# Mutants of a minibinder against a Pedobacter response regulatory domain

The target is a response regulatory domain-containing protein from Pedobacter.

Target sequence: MKRVLVVDDDPDILEVFQLALEAENYTVFPLLSPRYIFKTIREFNPDLIILDIMLNGMDGRAVFKQLRSNPETEQIPVIMASARYDENYIISQKYHPDDYLEKPFNMSVMLQKVNRLTEN

Starting binder: SNAAKNFKSKGRFDDALQVLYFLKMEFQRSIVERGLTREERREYVRRDQKRLEAAMRELGLTPAETEFFLEFGARPNERLINA

The predicted pose of the binder on its target:
Amino acid sequence: MKRVLVVDDDPDILEVFQLALEAENYTVFPLLSPRYIFKTIREFNPDLIILDIMLNGMDGRAVFKQLRSNPETEQIPVIMASARYDENYIISQKYHPDDYLEKPFNMSVMLQKVNRLTEN
Amino acid sequence: SNAAKNFKSKGRFDDALQVLYFLKMEFQRSIVERGLTREERREYVRRDQKRLEAAMRELGLTPAETEFFLEFGARPNERLINA
Repeated sequence: MKRVLVVDDDPDILEVFQLALEAENYTVFPLLSPRYIFKTIREFNPDLIILDIMLNGMDGRAVFKQLRSNPETEQIPVIMASARYDENYIISQKYHPDDYLEKPFNMSVMLQKVNRLTEN
Repeated sequence: SNAAKNFKSKGRFDDALQVLYFLKMEFQRSIVERGLTREERREYVRRDQKRLEAAMRELGLTPAETEFFLEFGARPNERLINA
């Protein structure tokens, strides 16, 4: 059973992700803040991370760069979720997420991206 | 827990969750963009509950399945009303 870590500061969005993903037999860990993300990754051992860009005044892109810079986490697939694509982020970043998810999202599109990135 | 296990159709569960999610995102957006007062938020939620019930009927959900989504949606609505 594949393990998905979802990081978003909106508890209602986390519940939507959890319901949708659990219905597809994923194990989900909802995380309200990136503050303890590395500890959470070590304990949960996710196969995929869904990471919101806007995290209560923090920039999820900075968190993403930290994940890619750490040998323990650099291999974990990441979907970046945002209410708006940042065109400069997509084009100009040294590190690219494995996919993006524009909010509000279609559930089938989100699930398709998750399935593709959790395939063996 | 996998809530979808109690539904007649997995596809209906997904469609219903989609409707709930879009209504919630629209409510959040309306609060910010229109500056809804707490009383206006309560009126908005009453309207959206009727919209959700109608959408669940159009999707063919049973009364029990519909009640699940109404109960699920009530918690986020309370948070948004009181925020």

All structures here come from a model, and every effect on binding is predicted by scoring them, not measured.

## 1. What do Y21I and F72L do to the starting binder?

The mutant is predicted to bind better and becomes the parent, the design that receives the next mutations. In binder helix 1, Y21 lies against target I13, V16, P104, F105 and M107 and hydrogen-bonds to the F105 backbone. Isoleucine loses that bond but still meets V16, F105 and M107. In helix 3, F72 touches target E15 and L19, whereas leucine keeps E15.

Nearby, binder L20 now reaches target V16 and binder M25 reaches target F105. Such repacking may offset the losses, but neither mutation can be credited alone.

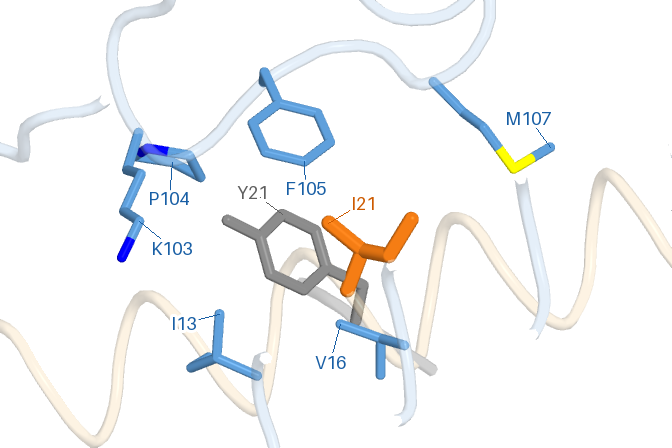
Y21I beside target I13, V16, P104, F105 and M107, with the old side chain gray, the new one orange and the target residues blue. The close-ups each come from a single predicted structure, whose polar contacts are dashed; some don't hold up in repeat predictions, and the text doesn't count them.

## 2. How does F68I affect the interface?

The modelled interface deteriorates sharply, and the parent stays. F68, in binder helix 3, rests on target L19, while isoleucine makes no lasting contact. Hydrogen bonds from binder N2 to the target E22 backbone and from binder N77 to target D10 also disappear. The shorter, branched side chain probably cannot reach as far as the ring.

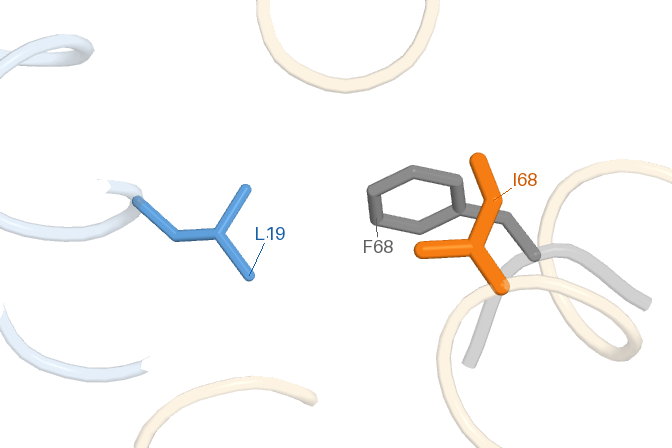
F68I next to target L19.

## 3. What happens when I21L is paired with Q28K?

This mutant is far inferior by the score and is set aside. In the parent's helix 1, I21 contacts target V16, F105 and M107, and Q28 hydrogen-bonds to target D10. The mutant cannot be placed reliably on the target, so contacts cannot show whether the altered branching or the new charge is responsible.

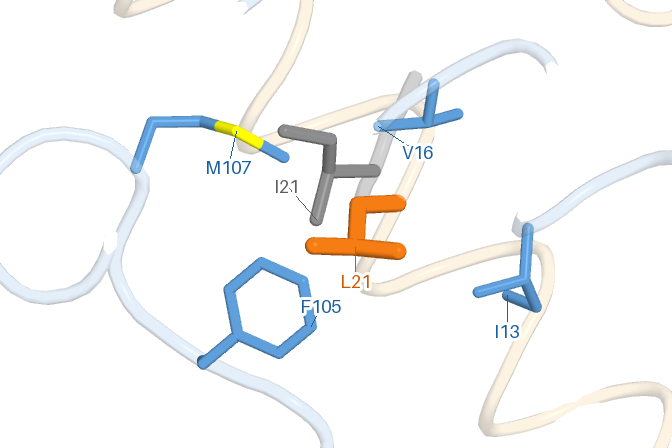
I21L with target I13, V16, F105 and M107.

## 4. How do N2D and E26D fare together?

They are predicted to make binding much worse, and neither is kept. Binder N2, in the opening loop, hydrogen-bonds to the target E22 backbone and touches A23, while E26 of binder helix 1 leans on target P104. The mutant has no dependable bound arrangement. An aspartate near the acidic E22 could be repelled, but its effect cannot be separated from the shortening at position 26.

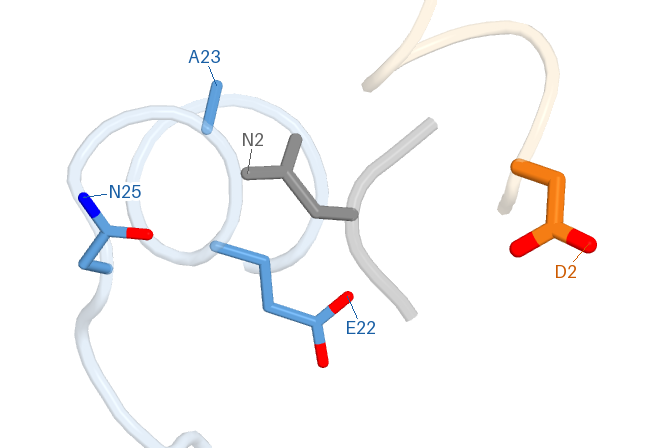
N2D near target E22, A23 and N25, with the mutant laid onto the parent's pose.

## 5. What does D14L do?

The modelled interaction gets stronger, and this mutant becomes the parent. D14, in binder helix 1, touches target M107 but holds a negative charge close to target E24. Leucine instead settles against target A20 and L111. The likely benefit is that a repulsion is removed while a nonpolar patch gains a nonpolar partner. Neighbouring contacts shift too, with binder F13 now reaching target L19.

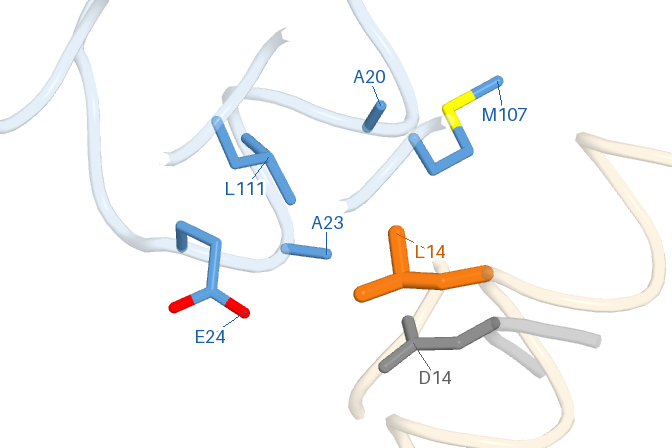
D14L among target A20, A23, E24, M107 and L111.

## 6. What is the effect of R79Q?

The mutant is predicted to bind worse, so arginine stays. R79, in binder helix 3, forms a salt bridge with target D12, whereas neutral glutamine only grazes target P11. The bridge between binder K24 and target D10 is lost as well. This single mutation suggests that positive charge is useful opposite this acidic part of the target.

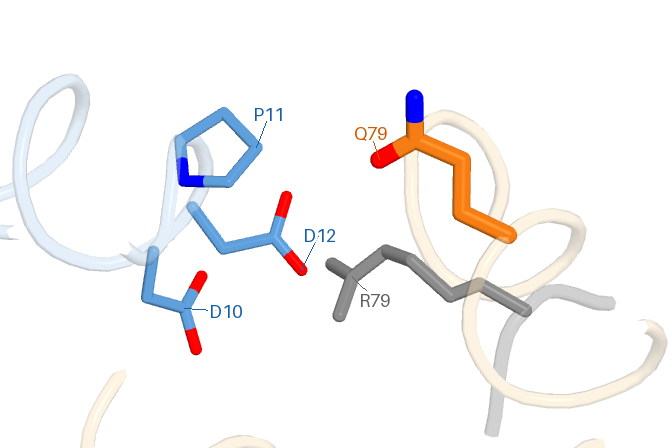
R79Q beside target D10, P11 and D12.

## 7. How does a mutant with L14F and R75L compare?

It is inferior by the score, and the parent is retained. In binder helix 1, F14 keeps leucine's contacts with target A20 and L111 and adds A23, E24 and M107. In helix 3, R75 gives up its salt bridge to target E15, and leucine finds no steady partner. Losing the charge pair is a plausible cause, though the larger ring may also contribute.

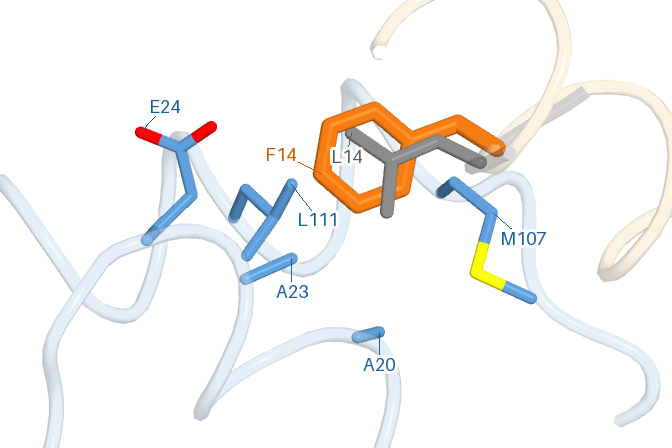
L14F with target A20, A23, E24, M107 and L111.

## 8. What if L14F comes with R79Q?

The modelled interaction gets much weaker, and both mutations are dropped. Binder F14 again spreads beyond target A20 and L111 to A23 and E24, while binder Q79 loses the bridge to target D12. R79Q alone costs less on the same parent, which suggests that phenylalanine suits position 14 less well than leucine. Touching more of the target need not mean fitting it better.

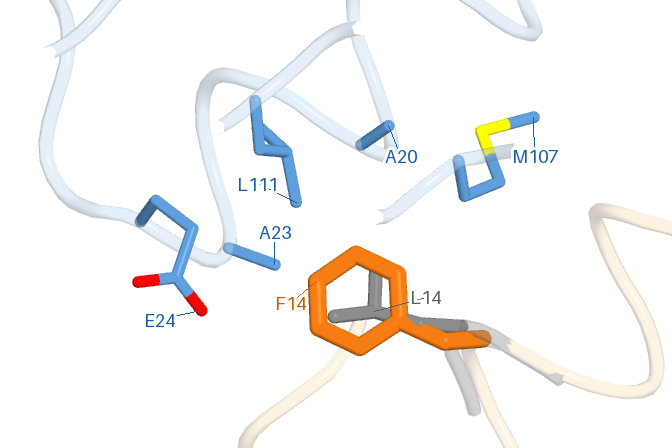
L14F against target A20, A23, E24, M107 and L111.

## 9. What follows from F13L and R79E?

The modelled interface deteriorates greatly, leaving the parent in place. F13, in binder helix 1, covers target L19 and A23, which leucine scarcely reaches. Glutamate at binder position 79 loses the salt bridge to target D12 and makes no stable contact. Both the thinner packing and a negative charge near an acidic surface could matter.

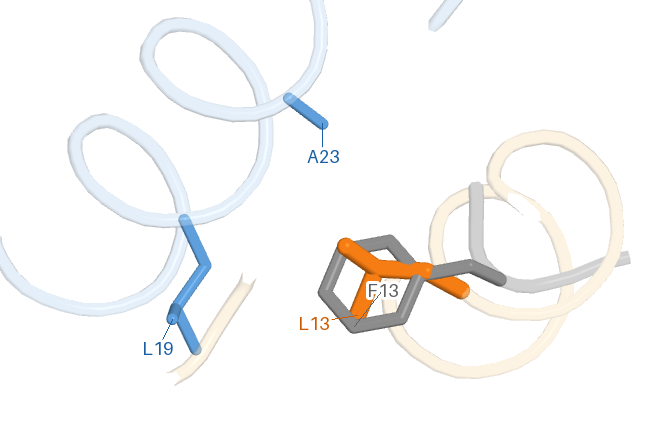
F13L beside target L19 and A23.

## 10. How does the binder respond to F13Y and L17I?

It is predicted to bind much worse, and neither helix 1 mutation is carried forward. Binder Y13 retains the contacts with target L19 and A23. Binder I17 keeps target L19 and A20 and adds V16 and M107. Farther along, binder I21 loses target P104 and binder F22 loses target F105. The added hydroxyl or altered branching may shift the helix, but the contacts do not clearly explain so large a drop.

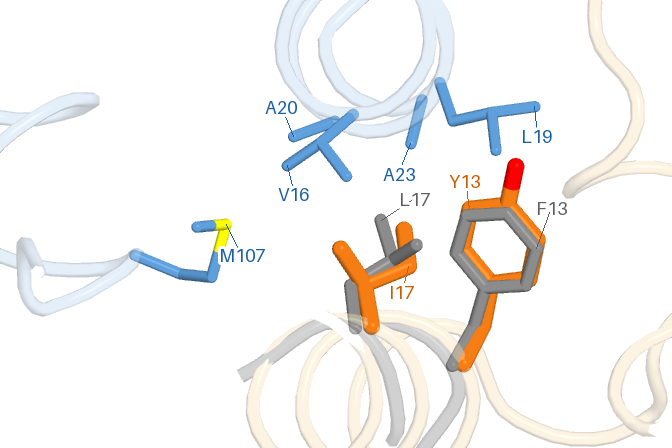
L17I and F13Y with target V16, L19, A20, A23 and M107.

## 11. What do K10G and L14K do together?

The mutant is far inferior by the score and is discarded. In the parent's helix 1, K10 touches target A23 and forms a salt bridge with E24, while L14 sits on target A20 and L111. No trustworthy complex emerges for the mutant. Glycine cannot form the bridge and tends to destabilize helices, and lysine brings charge to a nonpolar patch, so either could contribute.

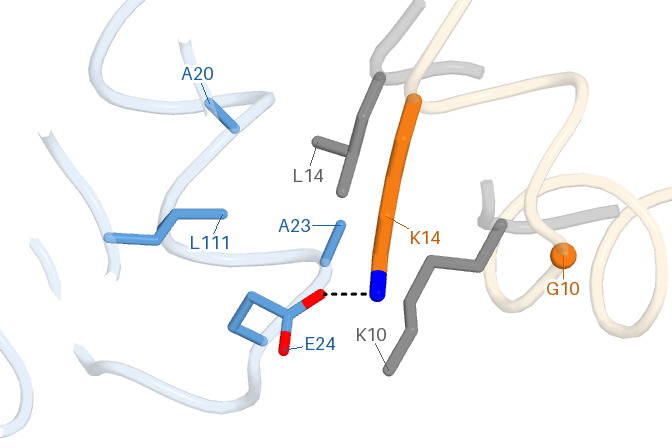
L14K and K10G near target A20, A23, E24 and L111.

## 12. What comes of N2Y and L72Y?

The modelled interaction becomes far weaker, so the parent stands. In the binder's loop, Y2 loses the hydrogen bond to the target E22 backbone and only brushes L19. In helix 3, Y72 keeps target E15 and L19 and adds packing and a backbone hydrogen bond at V16. However, binder F68 loses target L19 and binder A4 loses target A23. The bulkier side chains may displace more useful contacts than they supply.

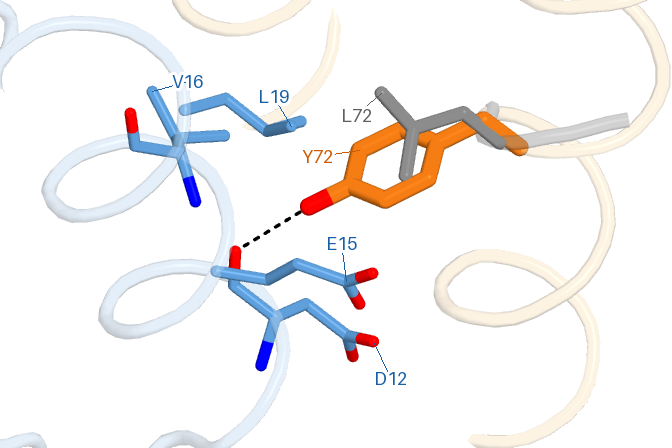
L72Y beside target D12, E15, V16 and L19.

## 13. What does F13I do alone?

Predicted binding is much worse, and phenylalanine stays. Isoleucine fails to maintain the ring's contacts with target L19 and A23. Binder K10 also loses its salt bridge to target E24, and binder N2 its bond to the target E22 backbone. F13 therefore appears to help seat this whole end of the binder.

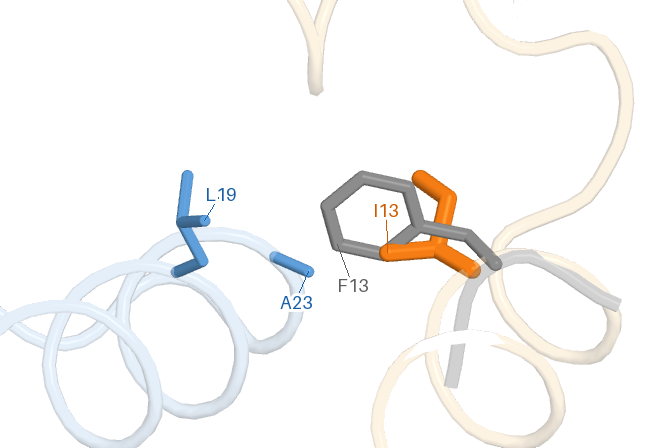
F13I next to target L19 and A23.

## 14. How does F22N compare with the parent?

The two are about level by the score, and the parent is kept. F22, in binder helix 1, lies against target P104 and F105, while asparagine just skims P104. Binder I21 also loses target P104, and binder K24 its bridge to target D10. These losses cost little, which suggests that the ring is peripheral to the interface.

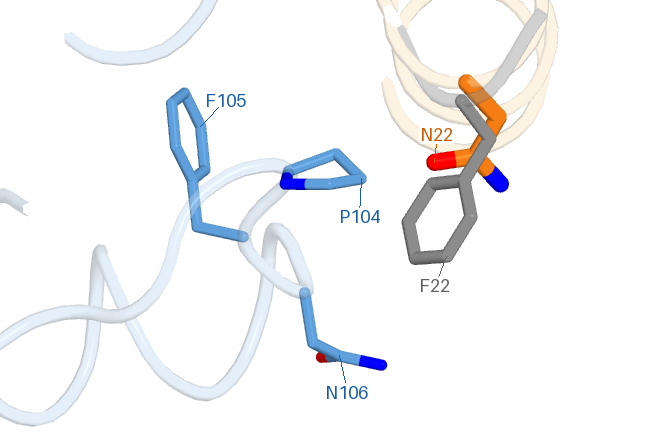
F22N with target P104, F105 and N106.

## 15. What results from F13W and L17V?

The modelled interface deteriorates severely, and the mutant is not kept. In the parent, F13 and L17 lie a helical turn apart and together cover target L19, A20 and A23. The mutant's placement is too uncertain to read contacts from. Tryptophan may be too bulky or valine too short, but the pair does not distinguish these possibilities.

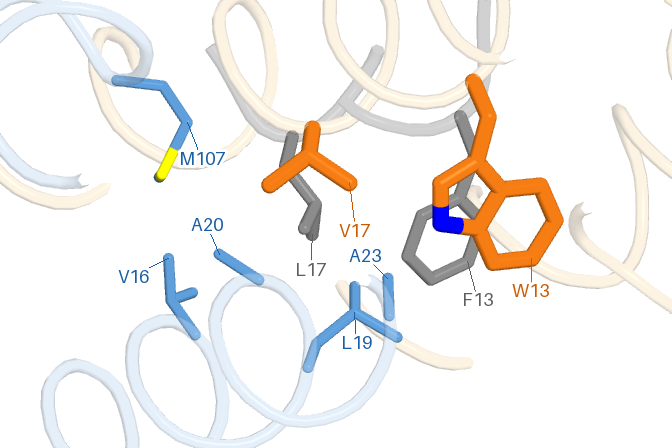
L17V and F13W among target V16, L19, A20, A23 and M107.

## 16. Where do L14E and I21L leave the design?

The mutant is predicted to bind far worse, and the parent remains. Binder E14 trades packing on target A20 and L111 for a like charge near E24, recalling the aspartate of the starting binder. Binder L21 keeps target V16 and F105 and gains M107, but loses I13 and P104. Binder A4 and K10 both leave target A23. Repulsion is a reasonable explanation, although I21L also appears in mutant 3 and may share the blame.

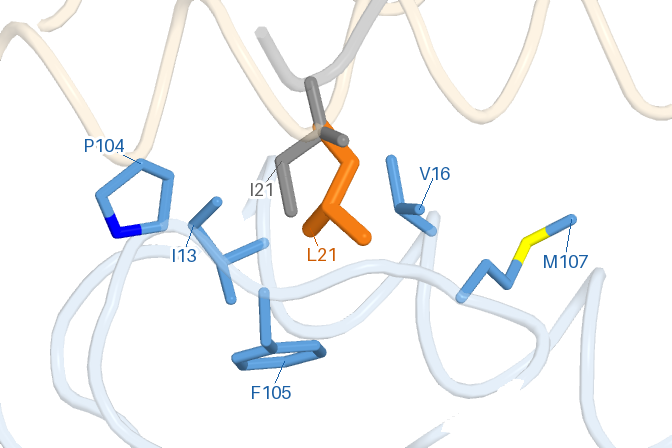
I21L beside target I13, V16, P104, F105 and M107.

## 17. What happens with I21Y and P76F?

The modelled interface improves, and this mutant becomes the parent. Binder Y21 keeps isoleucine's contacts with target I13, V16, P104 and F105, adds M107 and restores the hydrogen bond to the F105 backbone. In helix 3, P76 touches only target D12, whereas phenylalanine also reaches V16. Binder R79 now lies against target P11 and D12.

Fuller coverage of V16 and removal of a proline from a helix could both help, as could the restored bond. Mutant 1 improves while losing this same tyrosine, and neither mutant isolates its contribution.

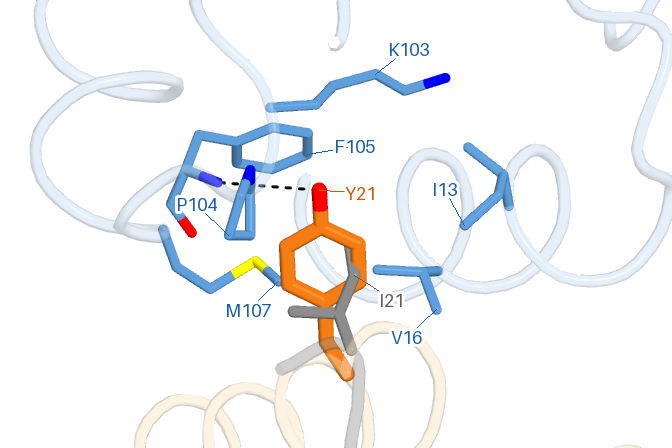
I21Y with target I13, V16, K103, P104, F105 and M107.

## 18. What is the effect of N2I?

Predicted binding is essentially unchanged, so the parent is kept. N2, in the binder's loop, touches target E22 and hydrogen-bonds to its backbone, while isoleucine makes only a glancing contact there. The bond seems to add little in this parent, perhaps because it lies on a flexible edge where water can take its place.

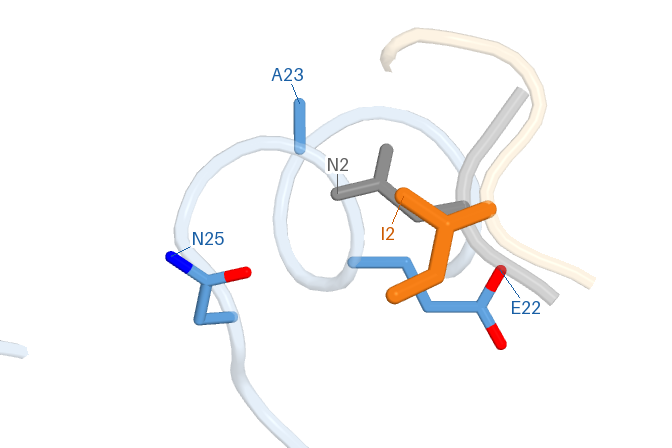
N2I near target E22, A23 and N25.

## The best design and what the target wants

Mutant 17 is the best overall. It differs from the start by D14L, F72L and P76F, has a confidently modelled interface and is predicted to bind far better than the starting binder.

Final binder: SNAAKNFKSKGRFLDALQVLYFLKMEFQRSIVERGLTREERREYVRRDQKRLEAAMRELGLTPAETEFFLELGARFNERLINA

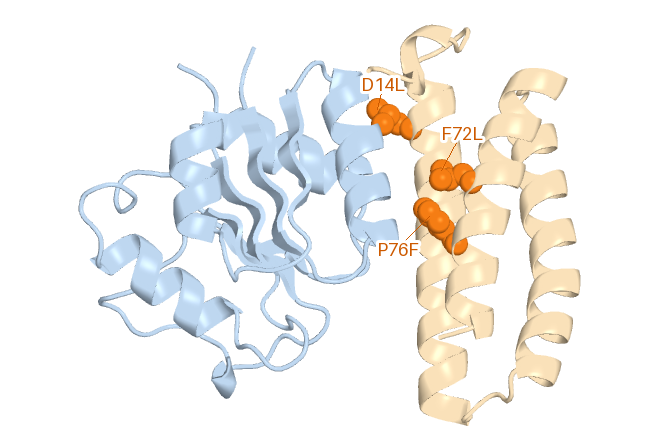
The whole final complex, with the target pale blue, the binder pale orange and the side chains that differ from the start as orange spheres.

The predictions favor a nonpolar face on binder helix 1 that covers target V16, L19, A20, A23, M107 and L111. Single mutations support phenylalanine at binder position 13 and leucine at 14, and also phenylalanine over isoleucine at 68 in helix 3. Binder L17, Y21, L72 and F76 belong to the best combination, although the evidence for each comes only from paired mutations.

Around this core, the predictions favor positive side chains opposite the target's acids. The clearest case is binder R79 with target D12. Paired mutations are also consistent with keeping binder R75 for target E15 and binder K10 for target E24. Binder positions 2 and 22 look more forgiving, accepting isoleucine and asparagine respectively.

The predictions argue against a charge or a bulky ring at binder position 14, against shorter branched side chains at 13 and 68, and against neutralizing or reversing the charge at 79. They favor matching shape and charge over simply touching more of the target.